# Tuning a minibinder against a SpoIIAA-like protein

The target was a SpoIIAA-like protein from Pontibacter.

Target sequence: MVYFYSDYLQMEYYSAQRVLISQWYASCNSLQYRNALIKFLRLTRDLGIKYAVNDQRLLPSLSEDDLNWTLDVYLRSFCEAPLQRFAIVNPFDAEASRQTKSILHNKHHQVPFETHIFEDLTSAYDWLLNGNAK

Starting binder sequence: MSKKEIIHKIQVKALDLEFRAEILALKVEKAEKVKQEDIKEIIELFSKALKLHEKLKELGVDIKEIEEEAREVEKKIIKAIEKAERQN

A model of the two together, with the target as the first chain:
Amino acid sequence: MVYFYSDYLQMEYYSAQRVLISQWYASCNSLQYRNALIKFLRLTRDLGIKYAVNDQRLLPSLSEDDLNWTLDVYLRSFCEAPLQRFAIVNPFDAEASRQTKSILHNKHHQVPFETHIFEDLTSAYDWLLNGNAK
Amino acid sequence: MSKKEIIHKIQVKALDLEFRAEILALKVEKAEKVKQEDIKEIIELFSKALKLHEKLKELGVDIKEIEEEAREVEKKIIKAIEKAERQN
């Protein structure tokens, strides 16, 4: 079921596999960015989502204000999500990739569930389903 | 600054205030002991967000969807207030 659809982002929940897939297609403004993150968090809580992937390959780097908001305001609540595995498909943009790693490996808010960065969606999805068990 | 840019900044600030009120309300629901300063902060944050919604309406923004989302946040706030009352 598609829970969010726009020119810049799609969120689709695959209930049979119990995986939420968020795919970023383009840049967006601060309102769109922050709203999308808040909706993602609400969706994980409302559906008890344990497995999710952000495909961020086309997401550009964040503004300083949005990065600081993510670190200072959003990240604590993200760490309280009911997730067990969270995958990111690495941004192509080098600065965006560096910001993503900084957010996930933040020293002040250690993410309490398994997180991994992948270079393609297929590898990320397989890990979410199988946990690299095989 | 254009009217569009002013509206955008108000929208971003209102969203931030509502989100902060929401997450603090959820924190209160999880806590063993409710801090009354947290209840006061939730109310202040949400009240400021509602004032910004009125400013958006005065600027001609259709706030129907914003008001619907605000009612959902308000439900979480009410649960936090009720918990605080049960501990007193």
């Amino acid at each position: 079921m598609v829970y969010f659809y726009s020119d810049y982002l799609q969120m689709e929940y695959y209930s049979a596999q119990r995986v939420l897939i968020s795919q970023w297609y383009a840049s967006c403004n601060s309102l769109q960015y922050r709203n999308a993150l808040i909706k993602f968090l609400r969706l994980t809580r409302d559906l008890g989502i344990k497995y999710a992937v952000n495909d961020q390959r086309l997401l550009p780097s964040l503004s300083e204000d949005d990065l600081n908001w993510t670190l200072d305001v959003y990240l604590r609540s993200f760490c309280e999500a009911p997730l067990q595995r969270f995958a990111i498909v690495n941004p192509f943009d080098a600065e965006a990739s560096r910001q993503t790693k900084s957010i996930l490996h933040n020293k002040h808010h250690q993410v309490p569930f398994e997180t991994h960065i992948f270079e393609d969606l297929t590898s990320a999805y397989d890990w979410l389903l199988n946990g690299n068990a095989k | 600054m254009s009217k569009k840019e002013i509206i955008h900044k108000i929208q971003v600030k209102a969203l931030d205030l509502e989100f902060r009120a929401e997450i603090l309300a959820l924190k209160v629901e999880k806590a063993e002991k409710v801090k009354q300063e947290d209840i006061k902060e939730i109310i202040e944050l949400f009240s400021k967000a509602l004032k910004l919604h009125e400013k958006l309406k005065e600027l001609g923004v259709d706030i129907k969807e914003i008001e619907e989302e605000a009612r959902e946040v308000e439900k979480k706030i009410i649960k936090a207030i009720e918990k605080a009352e049960r501990q007193n």

Every structure and binding effect described here was computed rather than measured.

## 1. L15F

With L15F, predicted affinity was far lower, and the starting design remained the baseline. On binder helix 1, L15 had rested against the target's R34, N35 and I38. With phenylalanine there, the binder could not be placed reliably, which suggests that the rigid ring did not fit the space leucine had filled.

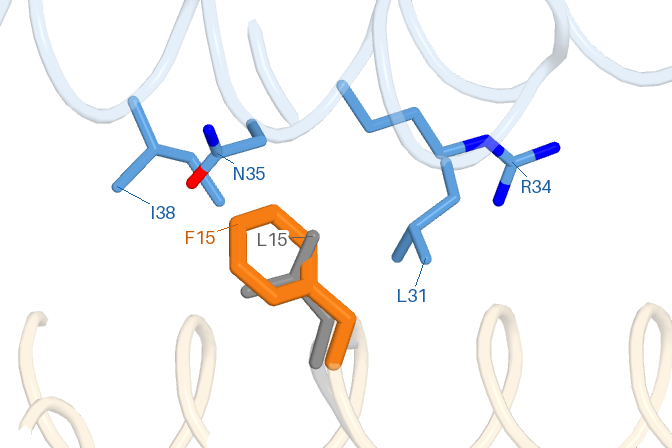
L15F beside target L31, R34, N35 and I38, with the old side chain gray, the new one orange and target residues blue. These views use one predicted model apiece and draw its polar contacts as dashes; the description keeps to bonds found in a majority of the models.

## 2. R20Q/K76I

R20Q/K76I gave a better predicted binder and became the baseline. On helix 1, R20 had lain against target V73, which Q20 only grazed. On helix 3, K76 had held its positive charge near target R42, whereas the neutral I76 just reached target R45. Relief of charge repulsion is a plausible explanation, although neither edit was tested alone.

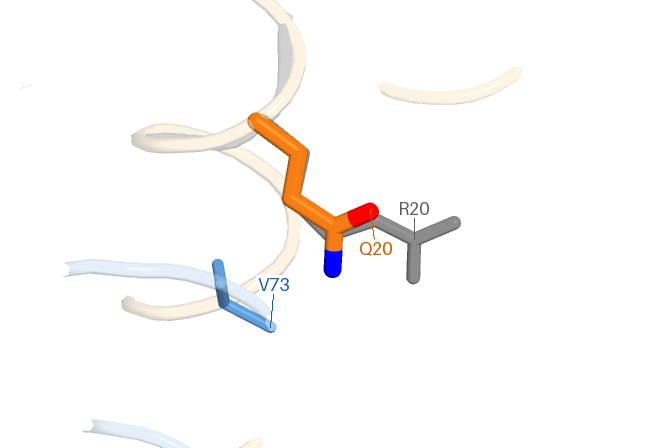
R20Q next to target V73.

## 3. E22Q

Computed binding went down sharply with E22Q, and the edit was dropped. E22, on helix 1, had formed salt bridges with target R42 and R45, while Q22 made only a hydrogen bond to R42. Elsewhere, binder D16 gained a salt bridge with target R34, but binder H8 and V12 lost their packing against target L31 and S30, respectively. Glutamine is a similarly sized, neutral counterpart of glutamate, so the charge was probably what mattered.

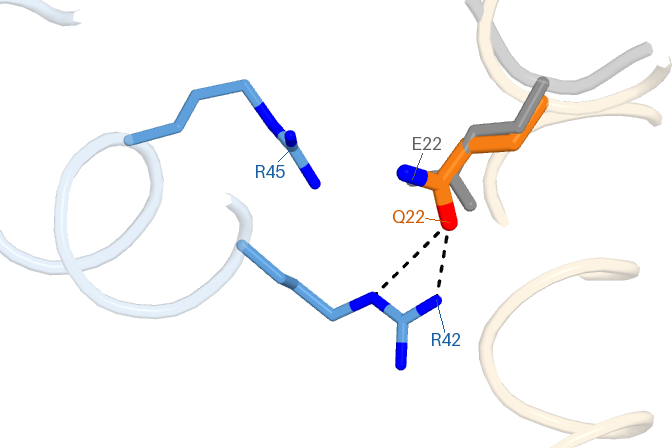
E22Q with target R42 and R45.

## 4. I23V/E69D

The I23V/E69D design was expected to be a stronger binder, and both edits were carried forward. On helix 1, the smaller V23 only brushed target S77, where I23 had packed. On helix 3, E69 had made salt bridges with target K39 and R42, while the shorter D69 had no consistent partner in this model. These reduced contacts do not explain the gain.

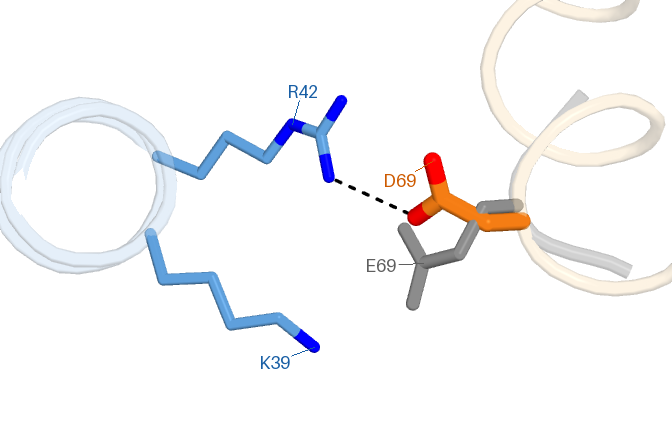
E69D with target K39 and R42.

## 5. E22S

E22S made the modelled interaction much weaker and was discarded. The salt bridges to target R42 and R45 disappeared, and the short, neutral serine found no lasting contact. As with glutamine, a polar side chain seemed unable to stand in for a negative charge.

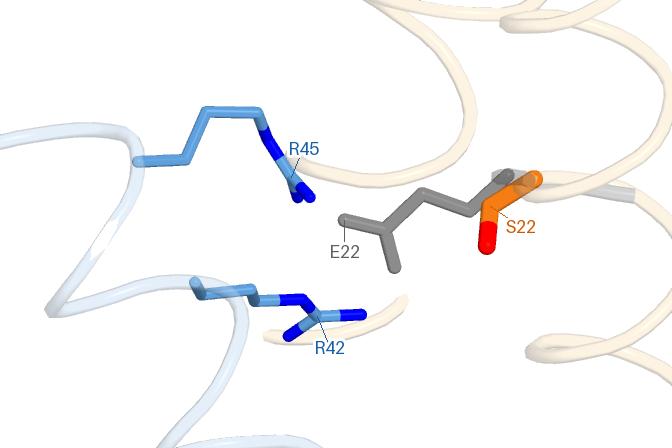
E22S beside target R42 and R45.

## 6. V12I/K30N

Predicted affinity was lower for V12I/K30N, so the baseline stood. On helix 1, V12 had nestled against target S30, L31 and R34, and I12 kept only L31 and R34. Farther along that helix, N30 lost the faint contact K30 had made with target E80, while binder E22 added packing against target R42. Either the extra bulk at position 12 or the removal of a positive charge near E80 could have been responsible.

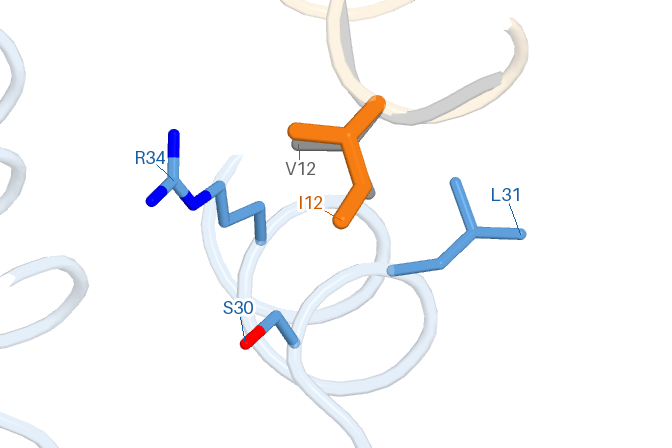
V12I among target S30, L31 and R34.

## 7. D69I

D69I produced a far poorer predicted binder and was not kept. D69 had lacked a steady target partner, and I69 merely skimmed target N35 and R42, so direct contacts explain little. A negative charge may have been useful near the target's K39 and R42 even without a persistent salt bridge, since electrostatic attraction extends beyond touching distance.

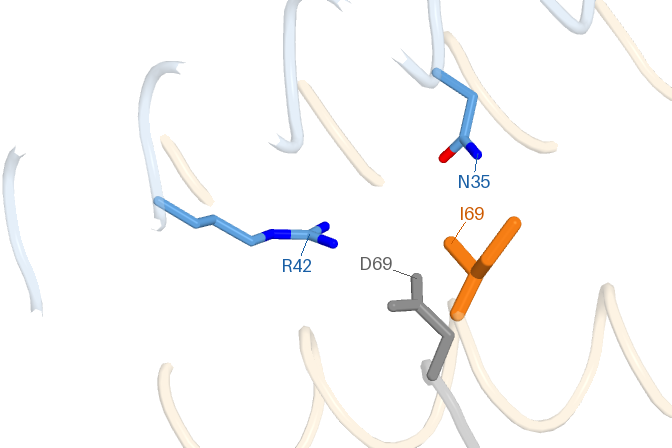
D69I near target N35 and R42.

## 8. Q11H

With Q11H, computed binding went down, leaving the baseline unchanged. Both side chains at this helix 1 position leaned on target L31, but binder L15 lost its own contact with L31 in the variant. The ring may have disturbed the neighbouring packing in a way that flexible glutamine did not.

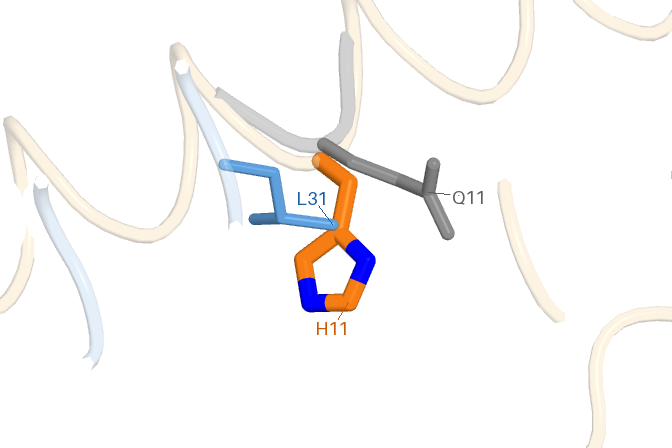
Q11H beside target L31.

## 9. Q11I/L15T

Q11I/L15T was expected to be a much weaker binder and was set aside. Binder Q11 had touched target L31, and L15 had covered target L31, R34, N35 and I38. The variant had no dependable binding arrangement. Threonine is smaller and more polar than leucine, and both new residues branch close to the backbone, which could have spoiled the fit. Their separate effects were unresolved.

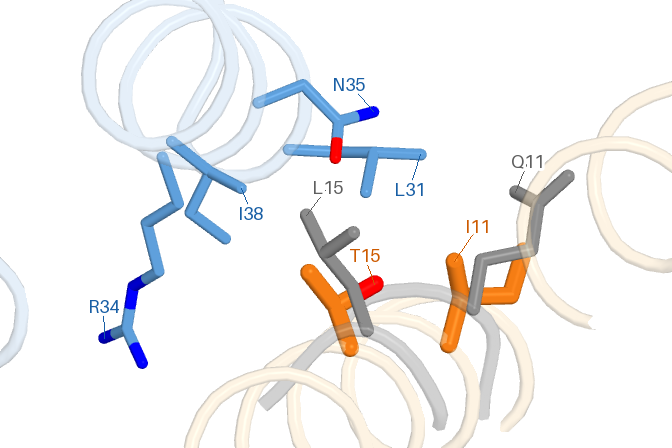
Q11I/L15T with target L31, R34, N35 and I38.

## 10. Q11Y

The modelled interaction got much weaker with Q11Y, so glutamine stayed. Y11 still met target L31, and binder D16 gained a salt bridge with target R34, but binder L15 again lost contact with L31. Histidine and tyrosine thus shared a side effect, and the larger ring fared worse, consistent with crowding around that target leucine.

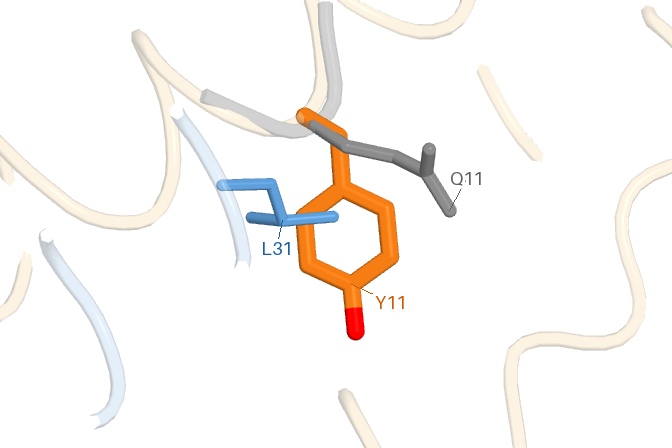
Q11Y next to target L31.

## 11. F19D

F19D left predicted affinity far lower and was rejected. From the middle of helix 1, F19 had reached into a hydrophobic patch formed by target I38, L41, W69, V73 and Y74. The aspartate variant yielded no trustworthy complex. A small charged group would leave much of that patch unfilled and would be costly to remove from water, which probably accounts for the result.

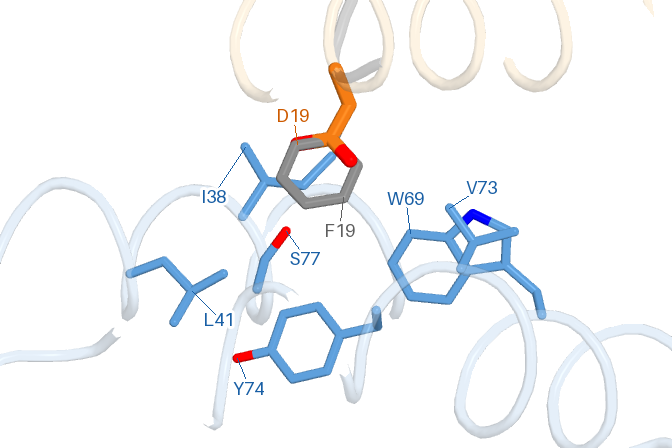
F19D, overlaid on the earlier design's pose, with target I38, L41, W69, V73, Y74 and S77.

## 12. Q11Y/V12K

Computed binding fell steeply with Q11Y/V12K, and neither edit was retained. Y11 stayed against target L31. K12 gave up valine's contact with L31, formed a hydrogen bond to target S30 and a salt bridge with target D65, and lay against the like-charged target R34. The binder's E65 also paired with target K39. Repulsion from R34 may have hurt, but Q11Y alone had already caused a large loss, so the effect of V12K remained uncertain.

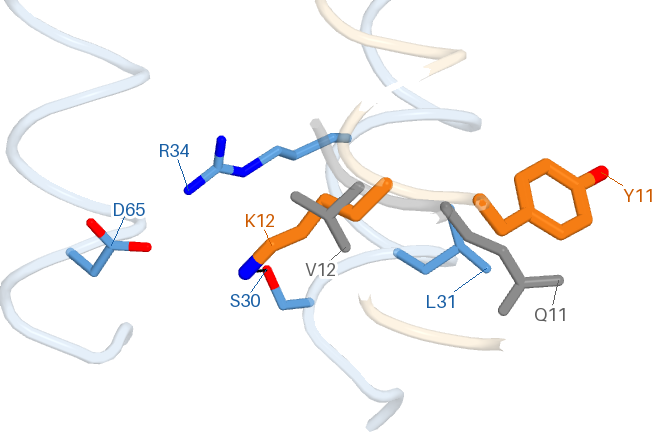
Q11Y/V12K with target S30, L31, R34 and D65.

## 13. E22Y/K30M

E22Y/K30M was a much poorer predicted binder, and the baseline held. Y22 rested on target R42 but could not replace the salt bridges to R42 and R45, and M30 lost lysine's light touch on target E80. Binder D69 gained a salt bridge with target K39, while binder L15 came away from target L31. The missing charge at position 22 was the likeliest cause, given E22Q and E22S, although K30M may have contributed.

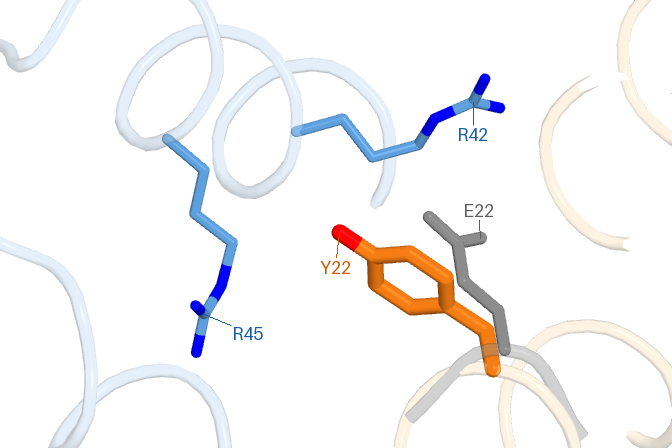
E22Y beside target R42 and R45.

## 14. K27R

Predicted affinity was higher with K27R, and this design became the baseline. K27, on helix 1, had made no sustained target contact. R27 formed a salt bridge with target E80 and packed against target R76, despite their like charges. Arginine's longer reach and broad, flat charged group probably allowed interactions that outweighed the repulsion.

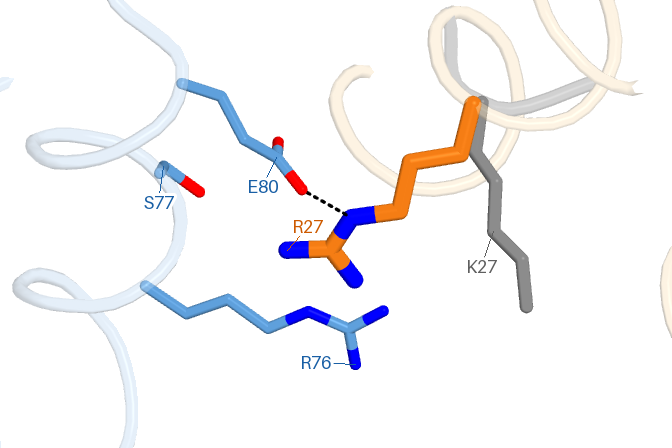
K27R with target R76, S77 and E80.

## 15. H8E/R27K

H8E/R27K weakened the modelled interaction and was not adopted. Early in helix 1, H8 had touched target N29 and L31, whereas E8 packed against and hydrogen-bonded to N29 alone. Binder L15 also lost L31. K27 remained near the positive target R76 without bridging to target E80, which paired with binder K30 instead. Undoing K27R could explain the decline, so H8E could not be judged separately.

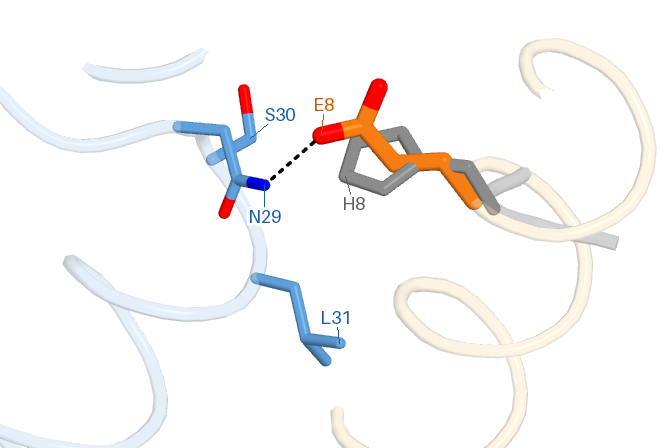
H8E near target N29, S30 and L31.

## 16. R27E

The R27E design was expected to be a weaker binder, so arginine was retained. E27 turned the repulsion from target R76 into a salt bridge, but gave up the packing on R76 and the bridge to target E80. Those interactions were apparently worth more than the new pairing, and the nearby E80 may also have disfavored another acid.

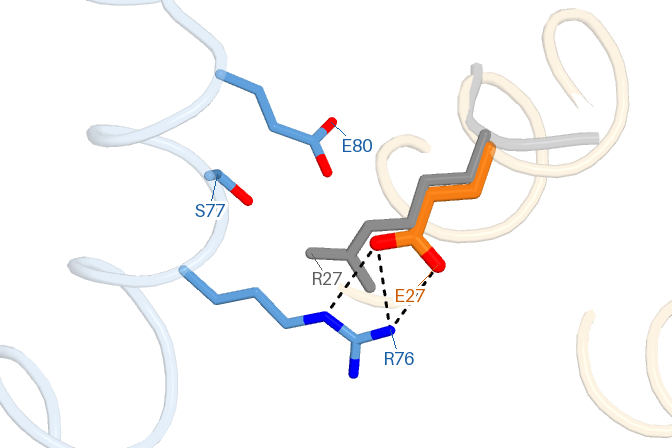
R27E beside target R76, S77 and E80.

## 17. Q20L

Computed binding was about the same with Q20L, and Q20 stayed in the baseline. Glutamine by now packed against target V73, and leucine did likewise. A new salt bridge from binder D16 to target R34 and a hydrogen bond from binder R27 to target S77 brought no clear benefit. Position 20 appeared to accept either a polar or a nonpolar neutral side chain.

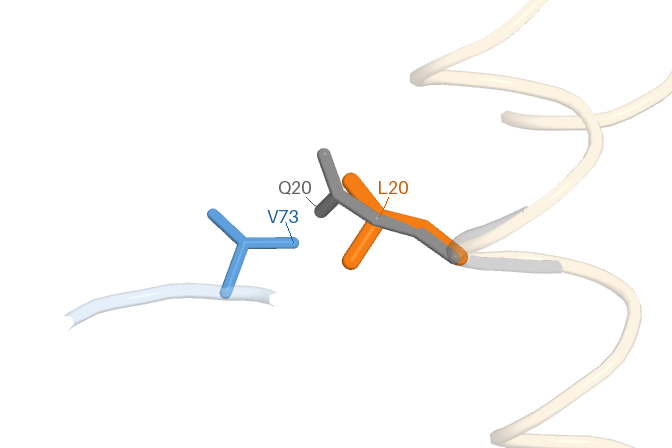
Q20L next to target V73.

## 18. I76T

I76T left predicted affinity essentially unchanged and was not carried forward. I76 had only grazed target R45, and T76 made no regular contact. Isoleucine's hydrophobic surface therefore seemed to add little. If the earlier K76I edit had helped, removing the positive charge was the more likely reason.

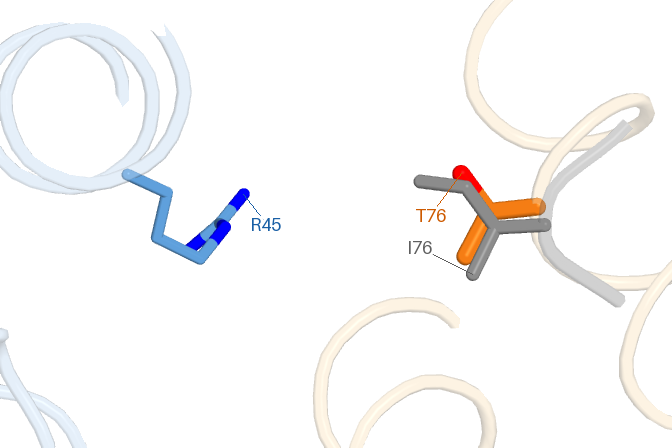
I76T near target R45.

## 19. D16L/V73A

With D16L/V73A, the modelled interaction got far weaker, and both edits were dropped. On helix 1, D16 had accepted a hydrogen bond from target W69, whereas L16 leaned on target V73. Binder F19 lost its packing on W69, and binder V12 lost target S30 and R34. On helix 3, the binder's own V73 and its alanine replacement both just brushed target R42. The contacts pointed toward D16L as the cause, though it was not tested alone.

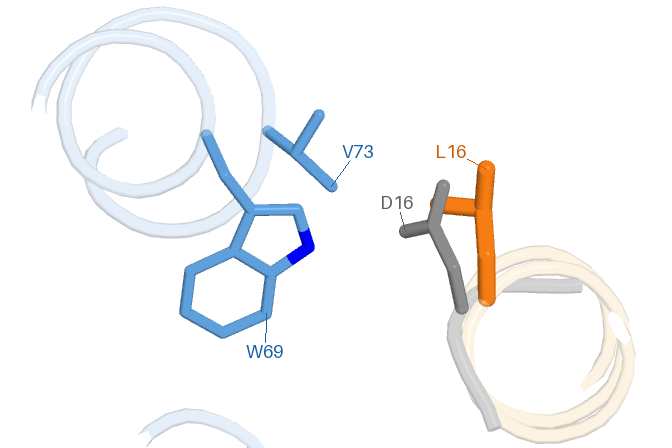
D16L with target W69 and V73.

## The final design

The best design was that of step 14, carrying R20Q/I23V/K27R/E69D/K76I. Its predicted affinity was far higher than that of the starting design, and its interface was modelled with confidence. In this model, binder V23 packed against target S77 and binder D69 formed a salt bridge with target R42, contacts that had been faint or unsteady earlier.

Final binder sequence: MSKKEIIHKIQVKALDLEFQAEVLALRVEKAEKVKQEDIKEIIELFSKALKLHEKLKELGVDIKEIEEDAREVEKIIIKAIEKAERQN

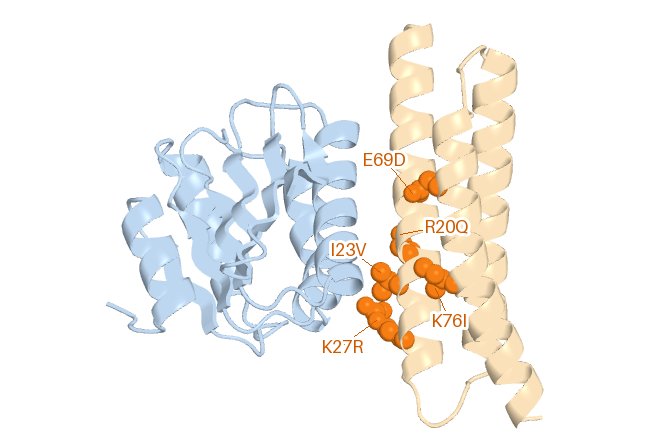
The final complex, with the target pale blue, the binder pale orange and side chains that differ from the start as orange spheres.

## What this target wants from a binder

The predictions favored an interface carried by binder helix 1, with the aromatic F19 in the hydrophobic patch around target I38, W69 and Y74, and the aliphatic L15 against target L31, R34, N35 and I38. Beside them, flexible Q11 was preferred to a ring. Compact V12 and the hydrogen-bonding D16 also appeared worth keeping, though that evidence came from paired edits.

Around this core, the models favored complementary charges: binder E22 facing target R42 and R45, an acid at binder position 69 near target K39 and R42, and binder R27 reaching target E80. Binder positions 20 and 76 tolerated the neutral residues tried.

The predictions argued against rings at binder positions 11 and 15, a small charged residue at 19, removal of the acid at 22 or 69, and charge reversal at 27. Added contacts were no guarantee of higher predicted affinity, especially when existing packing was lost.